# Mutating a minibinder against adenylate kinase

The target is adenylate kinase from Chryseobacterium.

Target sequence: MFDNIYFLGGIHGSGKGNTAKKILSKSNLIHLEASKVLKWEYISNRENKKVDNITFTQDKLIVNLGKIVTNNNQFLLDGHYCLINKQEEIEKVPLETFIKINPISLSIKIDEPTKIKKRLEQRDSKFYDLDFLIHFQDEEVKYAKFLADYLKKPLFVLNKDLENLLKHIKDENPS

Starting binder: ETLEEMMANMAGPEPQRQIREFIDEVLDELEDPREARELIDILLIFLEAQLASGRYSPEEQEFIRQLRANAEDRRAALQ

Structure prediction before any mutation:
Amino acid sequence: MFDNIYFLGGIHGSGKGNTAKKILSKSNLIHLEASKVLKWEYISNRENKKVDNITFTQDKLIVNLGKIVTNNNQFLLDGHYCLINKQEEIEKVPLETFIKINPISLSIKIDEPTKIKKRLEQRDSKFYDLDFLIHFQDEEVKYAKFLADYLKKPLFVLNKDLENLLKHIKDENPS
Amino acid sequence: ETLEEMMANMAGPEPQRQIREFIDEVLDELEDPREARELIDILLIFLEAQLASGRYSPEEQEFIRQLRANAEDRRAALQ
């Protein structure tokens, strides 16, 4: 169980990357992207086994975090509350994953769905359905709220709460 | 054998040579510059964690700093 992780979520296209840069520039947090942490097996283990299911992948995230996260540092874990499965359905990251991460706080970056659509279409050169993006972001927000309540941890909705998040990080790490 | 296990048993020049070769082989196999940059970034975080751990002699810490410097050089060359 970790005691030095701040979790940041938000759907692709929400502007999460720019917001992460702002947080990192005003704090001493070390940035970890969940997708990159999952790839640690490629460097650390010469076995090239395929991962076949989401539950197995989430267990690997926790194991790899344990190998990378140090007690002397504080981390911003950049990930997702919900994922899109092979059937293009919204699937929640299991509650047990967040229990094991035990974040100090949760945050979620949101934006106007029309702006998200424009960014994703420019990035990927393909169509994105606006109603789906509205629903996807709503599901992420609802789940983030549920997780914060369940874990009894603060939730910051970004960028509105960015100053509050930065103060929270400073209060947890006084100079 | 994992990189974590090799690092825990790095005493002497032969284990250290094996660690260096293992890392170099993994990084040399990466052809996609974006994927290579991502994996090097995680490797650098891991090496910093090893330095911060307090588990290594001064000589071993210097070796880890050399691994870090090599990874930084490889990352810069991807530009």

All structures here are computed, as is every judgment that a mutation strengthens, weakens or preserves binding; nothing is measured.

## I42E

The binder's I42, in helix 3, rests against K36 and W40 on a target helix. Replacing it with glutamate is predicted to be very harmful. The candidate has no reliable docked position, probably because a carboxylate is costly to bury against tryptophan, even with a lysine nearby.

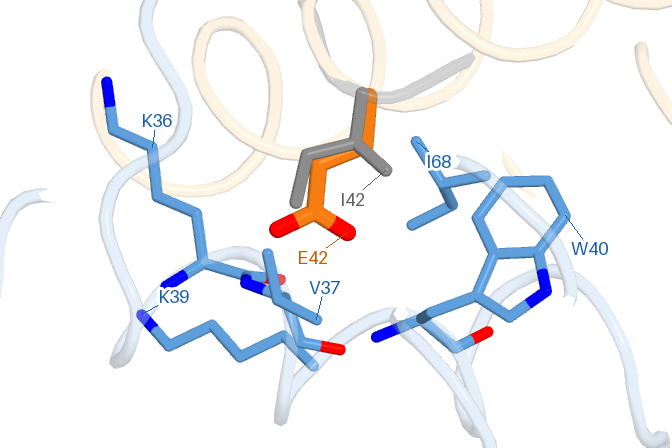
I42E overlaid on the earlier pose near target K36, V37, K39, W40 and I68, with the old side chain gray, the new one orange and target residues blue. Each close-up shows one of several predicted models, with close polar atoms joined by dashes; the discussion ignores those that don't recur across predictions.

## P13A/E25D/F46Y

In the binder's helix 2, P13 has no persistent target contact and E25 pairs with target R46; in helix 3, F46 lies against target W40. Predicted binding is essentially unchanged, so the starting design remains the current lead. A13 stays clear of the target, D25 keeps the salt bridge and Y46 still meets W40, so the essential chemistry seems preserved.

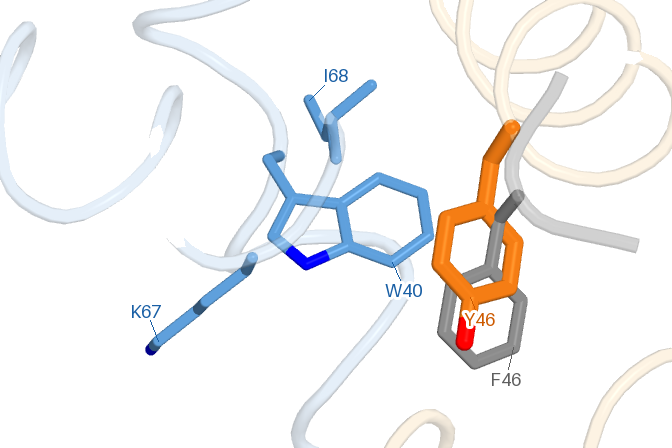
F46Y beside target W40, K67 and I68.

## E38D

The binder's E38, in helix 3, leans on target K36 and forms a salt bridge with K39. Shortening it is predicted to be harmless, and the mutation is set aside. D38 pairs with both lysines, while binder D41 picks up K36 and binder E4 gains contacts with W40 and S44. These additions bring no clear benefit, perhaps because exposed polar contacts compete with water.

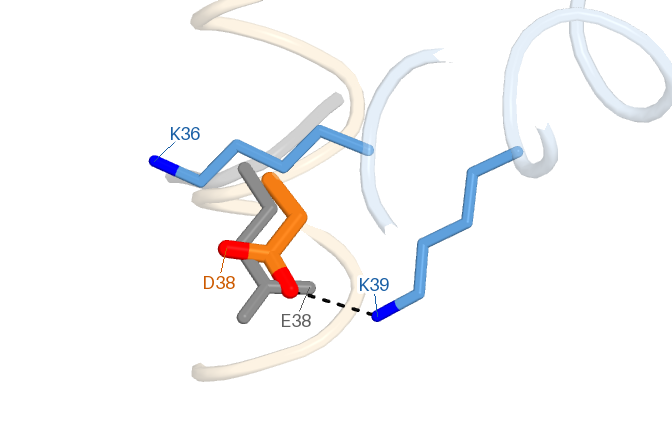
E38D with target K36 and K39.

## E25D

This candidate alters only the binder's E25, the partner of target R46. It ties with the current lead by the score and is not kept. Aspartate makes the same salt bridge, suggesting that a flexible arginine can accommodate either acid.

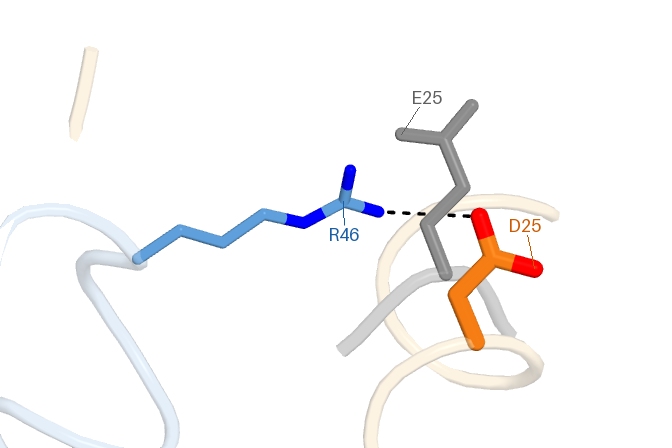
E25D facing target R46.

## F22Y/E38D/F46Y

The binder's F22, in helix 2, sits against target I43 and R46; E38 engages the target's K36 and K39, and F46 its W40. The combination is expected to enhance affinity and becomes the current lead. Y22 now hydrogen-bonds to the backbone of target I43, S44 and R46, D38 pairs with both lysines, and Y46 stays on W40. A hydroxyl suits the end of a target helix, where backbone groups lack partners. That is a plausible explanation, but F22Y is never tested alone, so the gain belongs to the set.

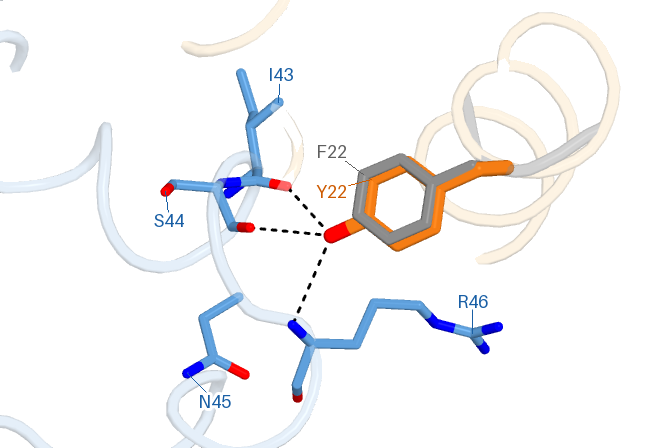
F22Y near target I43, S44, N45 and R46.

## E35D

In helix 3, the binder's E35 touches target K39 and forms a salt bridge with it. The aspartate version is superior by the score and is carried forward. D35 makes the same contacts. Elsewhere, binder L3 gains packing with target I43 and binder L39 with W40, while binder L3 and Y22 lose some hydrogen bonds to the target backbone. This trade does not clearly explain the gain.

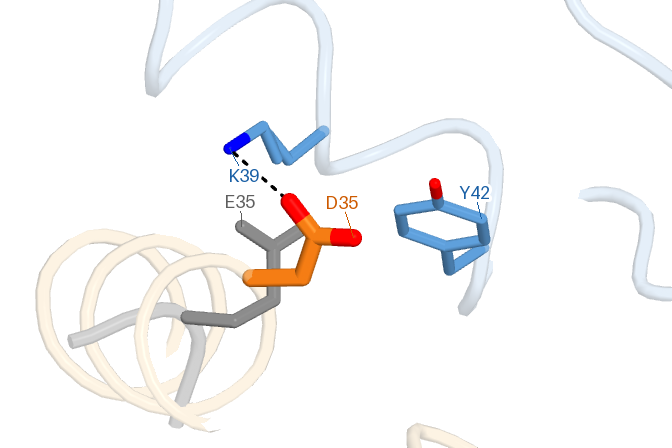
E35D alongside target K39 and Y42.

## Q16M/I45A

The binder's Q16, in helix 2, has no lasting target contact, whereas I45, in helix 3, presses on I30 and L32 of a target strand. Predicted binding is stronger, and this candidate takes over as the current lead. M16 remains out of contact and A45 only grazes target I30, H31 and L32. The hydrogen bonds lost by binder L3 and Y22 return, and the packing just gained goes. A smaller side chain may let helix 3 settle differently, though the two mutations cannot be separated.

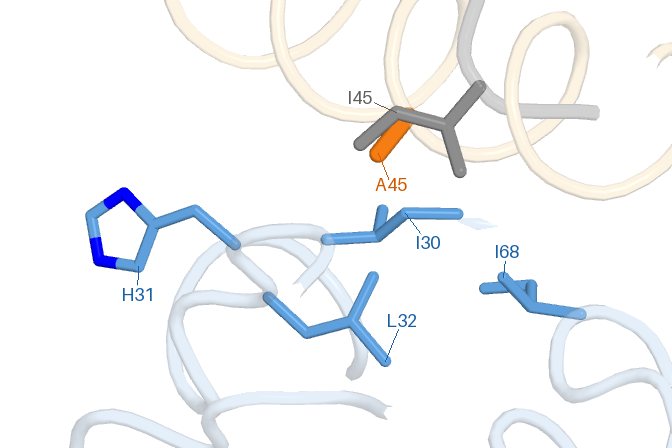
I45A opposite target I30, H31, L32 and I68.

## E25Q/I42F/L43A

In the current lead, E25 pairs with target R46, I42 nestles among target K36, V37, W40 and I68, and L43, also in helix 3, covers target W40 and I43. Mutating all three is expected to reduce affinity sharply. No convincing complex emerges. Losing a charge, crowding position 42 and hollowing out position 43 could each contribute.

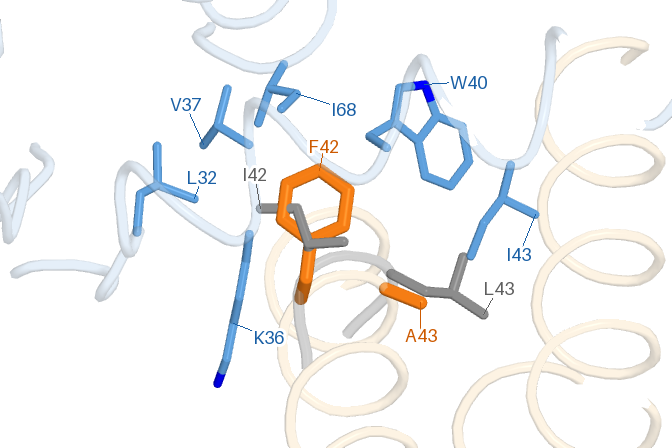
I42F and L43A amid target L32, K36, V37, W40, I43 and I68.

## E1V/A49T

The binder's N-terminal E1 just brushes target S44. Its A49, in helix 3, lies against target F75 and hydrogen-bonds through its backbone to the loop residues T70 and N73. This pair is inferior by the score and is dropped. V1 is as peripheral as E1. T49 touches target I30 and F75 and bonds to the I68 backbone, but the loop hydrogen bonds disappear, as does binder S53's contact with T70. The branched threonine may hold the helix off that loop.

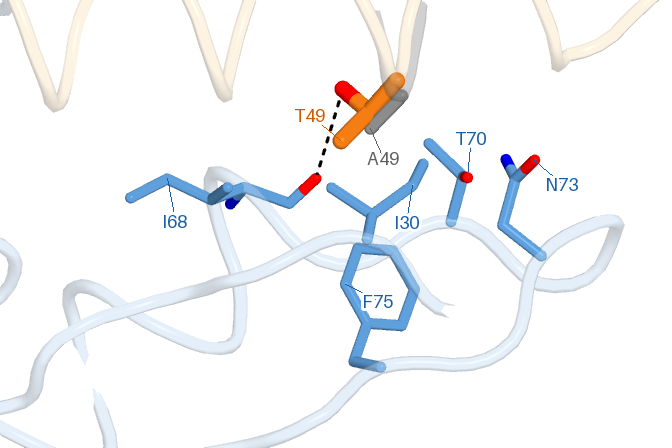
A49T with target I30, I68, T70, N73 and F75.

## L43D

The binder's L43 spans the hydrophobic side chains of target W40 and I43. Aspartate here is expected to hurt badly. The model cannot place the binder with any certainty, most likely because a short, charged side chain both removes nonpolar packing and resists burial.

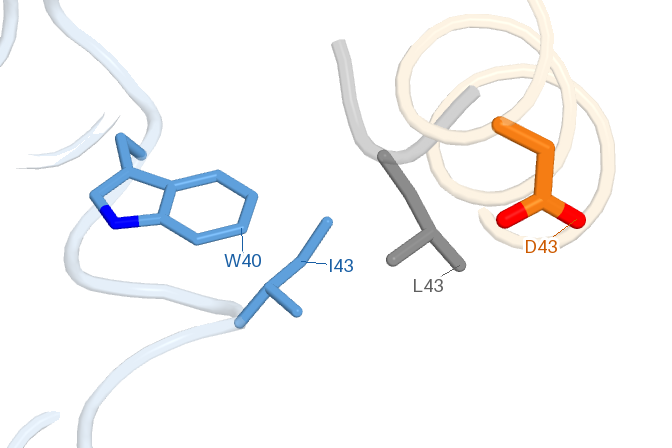
L43D superimposed on the earlier pose, by target W40 and I43.

## Y22T/A49M/R55Y

Binder Y22 bonds to the target backbone around S44 and lies on I43 and R46. Binder A49 sits by target T70, N73 and F75, and R55, in a binder loop, skims T70. Predicted binding is far weaker, with no dependable binding mode. Threonine probably lacks tyrosine's reach and methionine may be too large for position 49, but the blame cannot be apportioned.

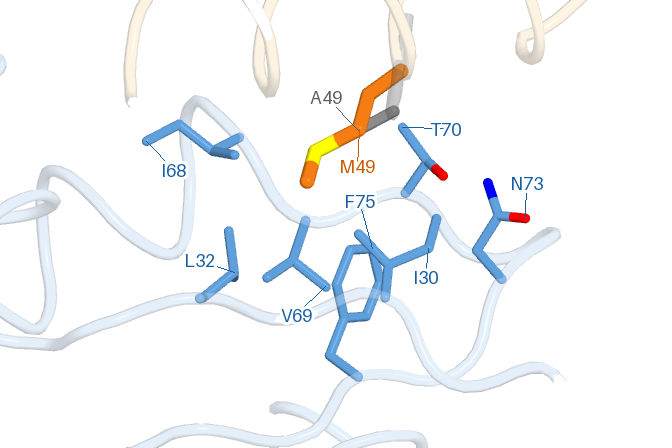
A49M among target I30, L32, I68, V69, T70, N73 and F75.

## L3T/A49L

In helix 1, the binder's L3 contacts target W40 and shares a main-chain hydrogen bond with S44; binder A49 adjoins target F75 and the T70 loop. These mutations are predicted to be severely harmful, and the docking becomes uncertain. T3 offers tryptophan less nonpolar surface, and L49 may crowd the loop. Every larger residue tried at position 49 accompanies a loss, although always alongside other mutations.

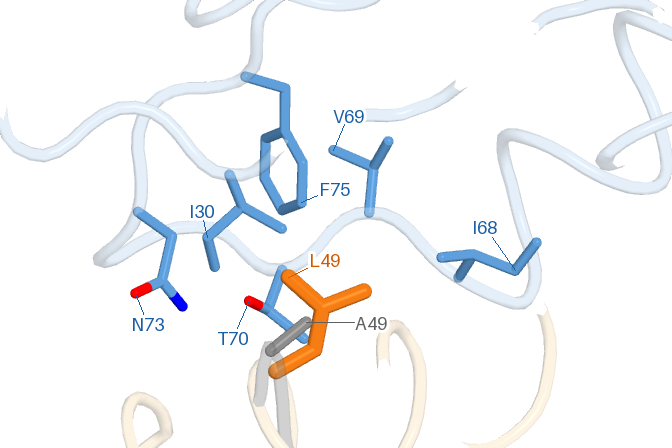
A49L placed on the earlier pose, near target I30, I68, V69, T70, N73 and F75.

## I42S/E48M

The binder's I42 fills the space between target K36, V37, W40 and I68, and E48, farther along helix 3, touches target I30. The candidate is markedly inferior by the score. M48 keeps the I30 contact. S42 bonds to the backbone of K36 and V37 and still touches W40, but no longer reaches I68, while binder R75 comes close to the similarly charged K36. Hydrogen bonds seem a poor substitute for isoleucine's packing, consistent with I42E, though E48M may contribute.

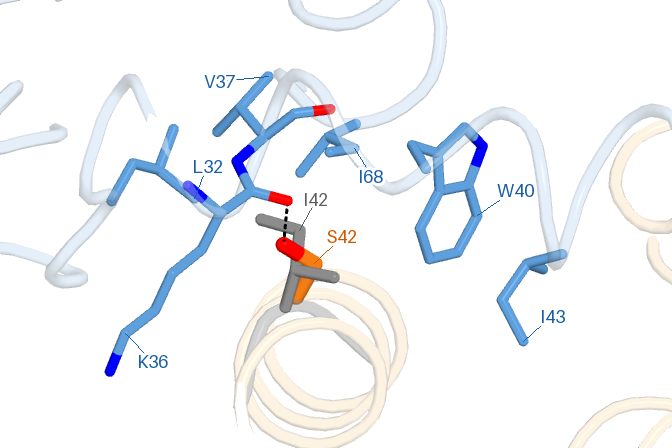
I42S surrounded by target L32, K36, V37, W40, I43 and I68.

## E4P/L39P

Binder E4, in helix 1, hydrogen-bonds to target W40 and S44 and packs against W40 and K67. Binder L39, in helix 3, contacts target K39, Y42 and I43. The two prolines are expected to reduce affinity greatly. P4 retains only W40 packing, P39 loses K39, and the binder's L3 and D35 lose their W40 contact and K39 salt bridge, respectively. Proline lacks an amide hydrogen, so helix distortion may compound these losses.

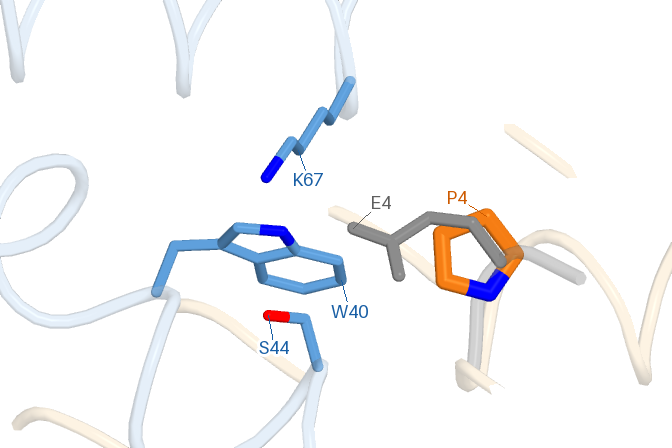
E4P next to target W40, S44 and K67.

## E4T/E25H/L43I

Here the binder's E4 engages target W40, S44 and K67, its E25 pairs with target R46, and its L43 covers target W40 and I43. Predicted binding is weaker, so the current lead stands. T4 hardly reaches K67, H25 has no consistent partner, and the new isoleucine keeps target I43 but loses W40. Binder L3 and Y22 also shed hydrogen bonds. The loss is probably shared, and even a leucine isomer appears to fit differently.

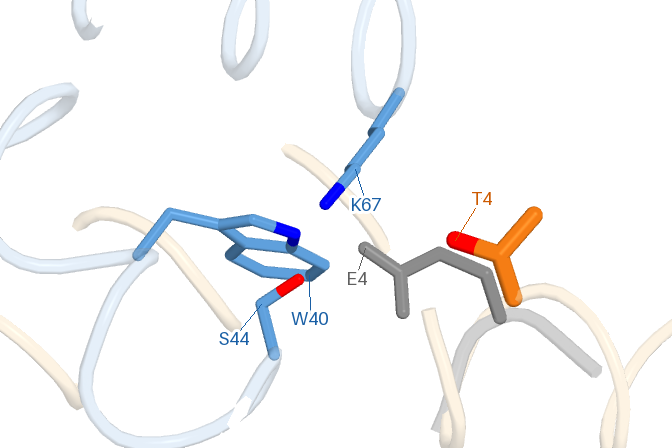
E4T with target W40, S44 and K67.

## E1S

The binder's E1 makes only glancing contact with target S44. Serine is predicted to be harmless but offers no advantage, and is not adopted. S1 has no stable contact, suggesting that this terminus matters little.

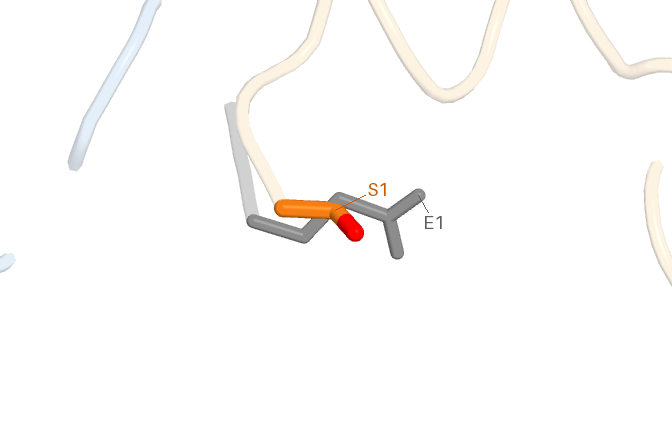
E1S, with no target residue close enough to draw.

## Q16M/F22Y/E35D/E38D/I45A/F46Y

The best design overall carries these six mutations. It is far superior to the start by the score, and its interface is modelled with confidence.

Final binder: ETLEEMMANMAGPEPMRQIREYIDEVLDELEDPRDARDLIDILLAYLEAQLASGRYSPEEQEFIRQLRANAEDRRAALQ

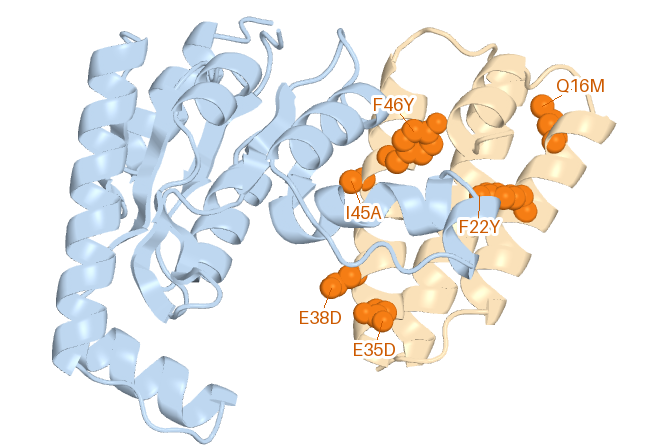
The final complex, with the target pale blue, the binder pale orange and the mutated side chains as orange spheres.

## What the predictions favor against this target

The core is the target's hydrophobic surface around W40 and I43. The predictions favor covering it with the binder's I42 and L43, supported by L3, V26, L39 and an aromatic ring at 46. Tyrosine at binder position 22 adds hydrogen bonds to the target backbone, and E4 bonds to target W40 and S44.

Around that core, the target's basic residues favor acidic partners: binder D35 and D38 for K39, D41 for K36, either acid at 25 for R46, and E29 for K49. Toward the target's I30 strand and T70 loop, alanines at binder positions 45 and 49 appear to allow a close approach.

The clearest thing to avoid is an acid at binder position 42 or 43. Candidates combining several mutations also argue, less directly, against resizing those residues, enlarging 49, replacing Y22 or L3 with threonine, removing the acids at 4 and 25, and putting proline in the contacting helices.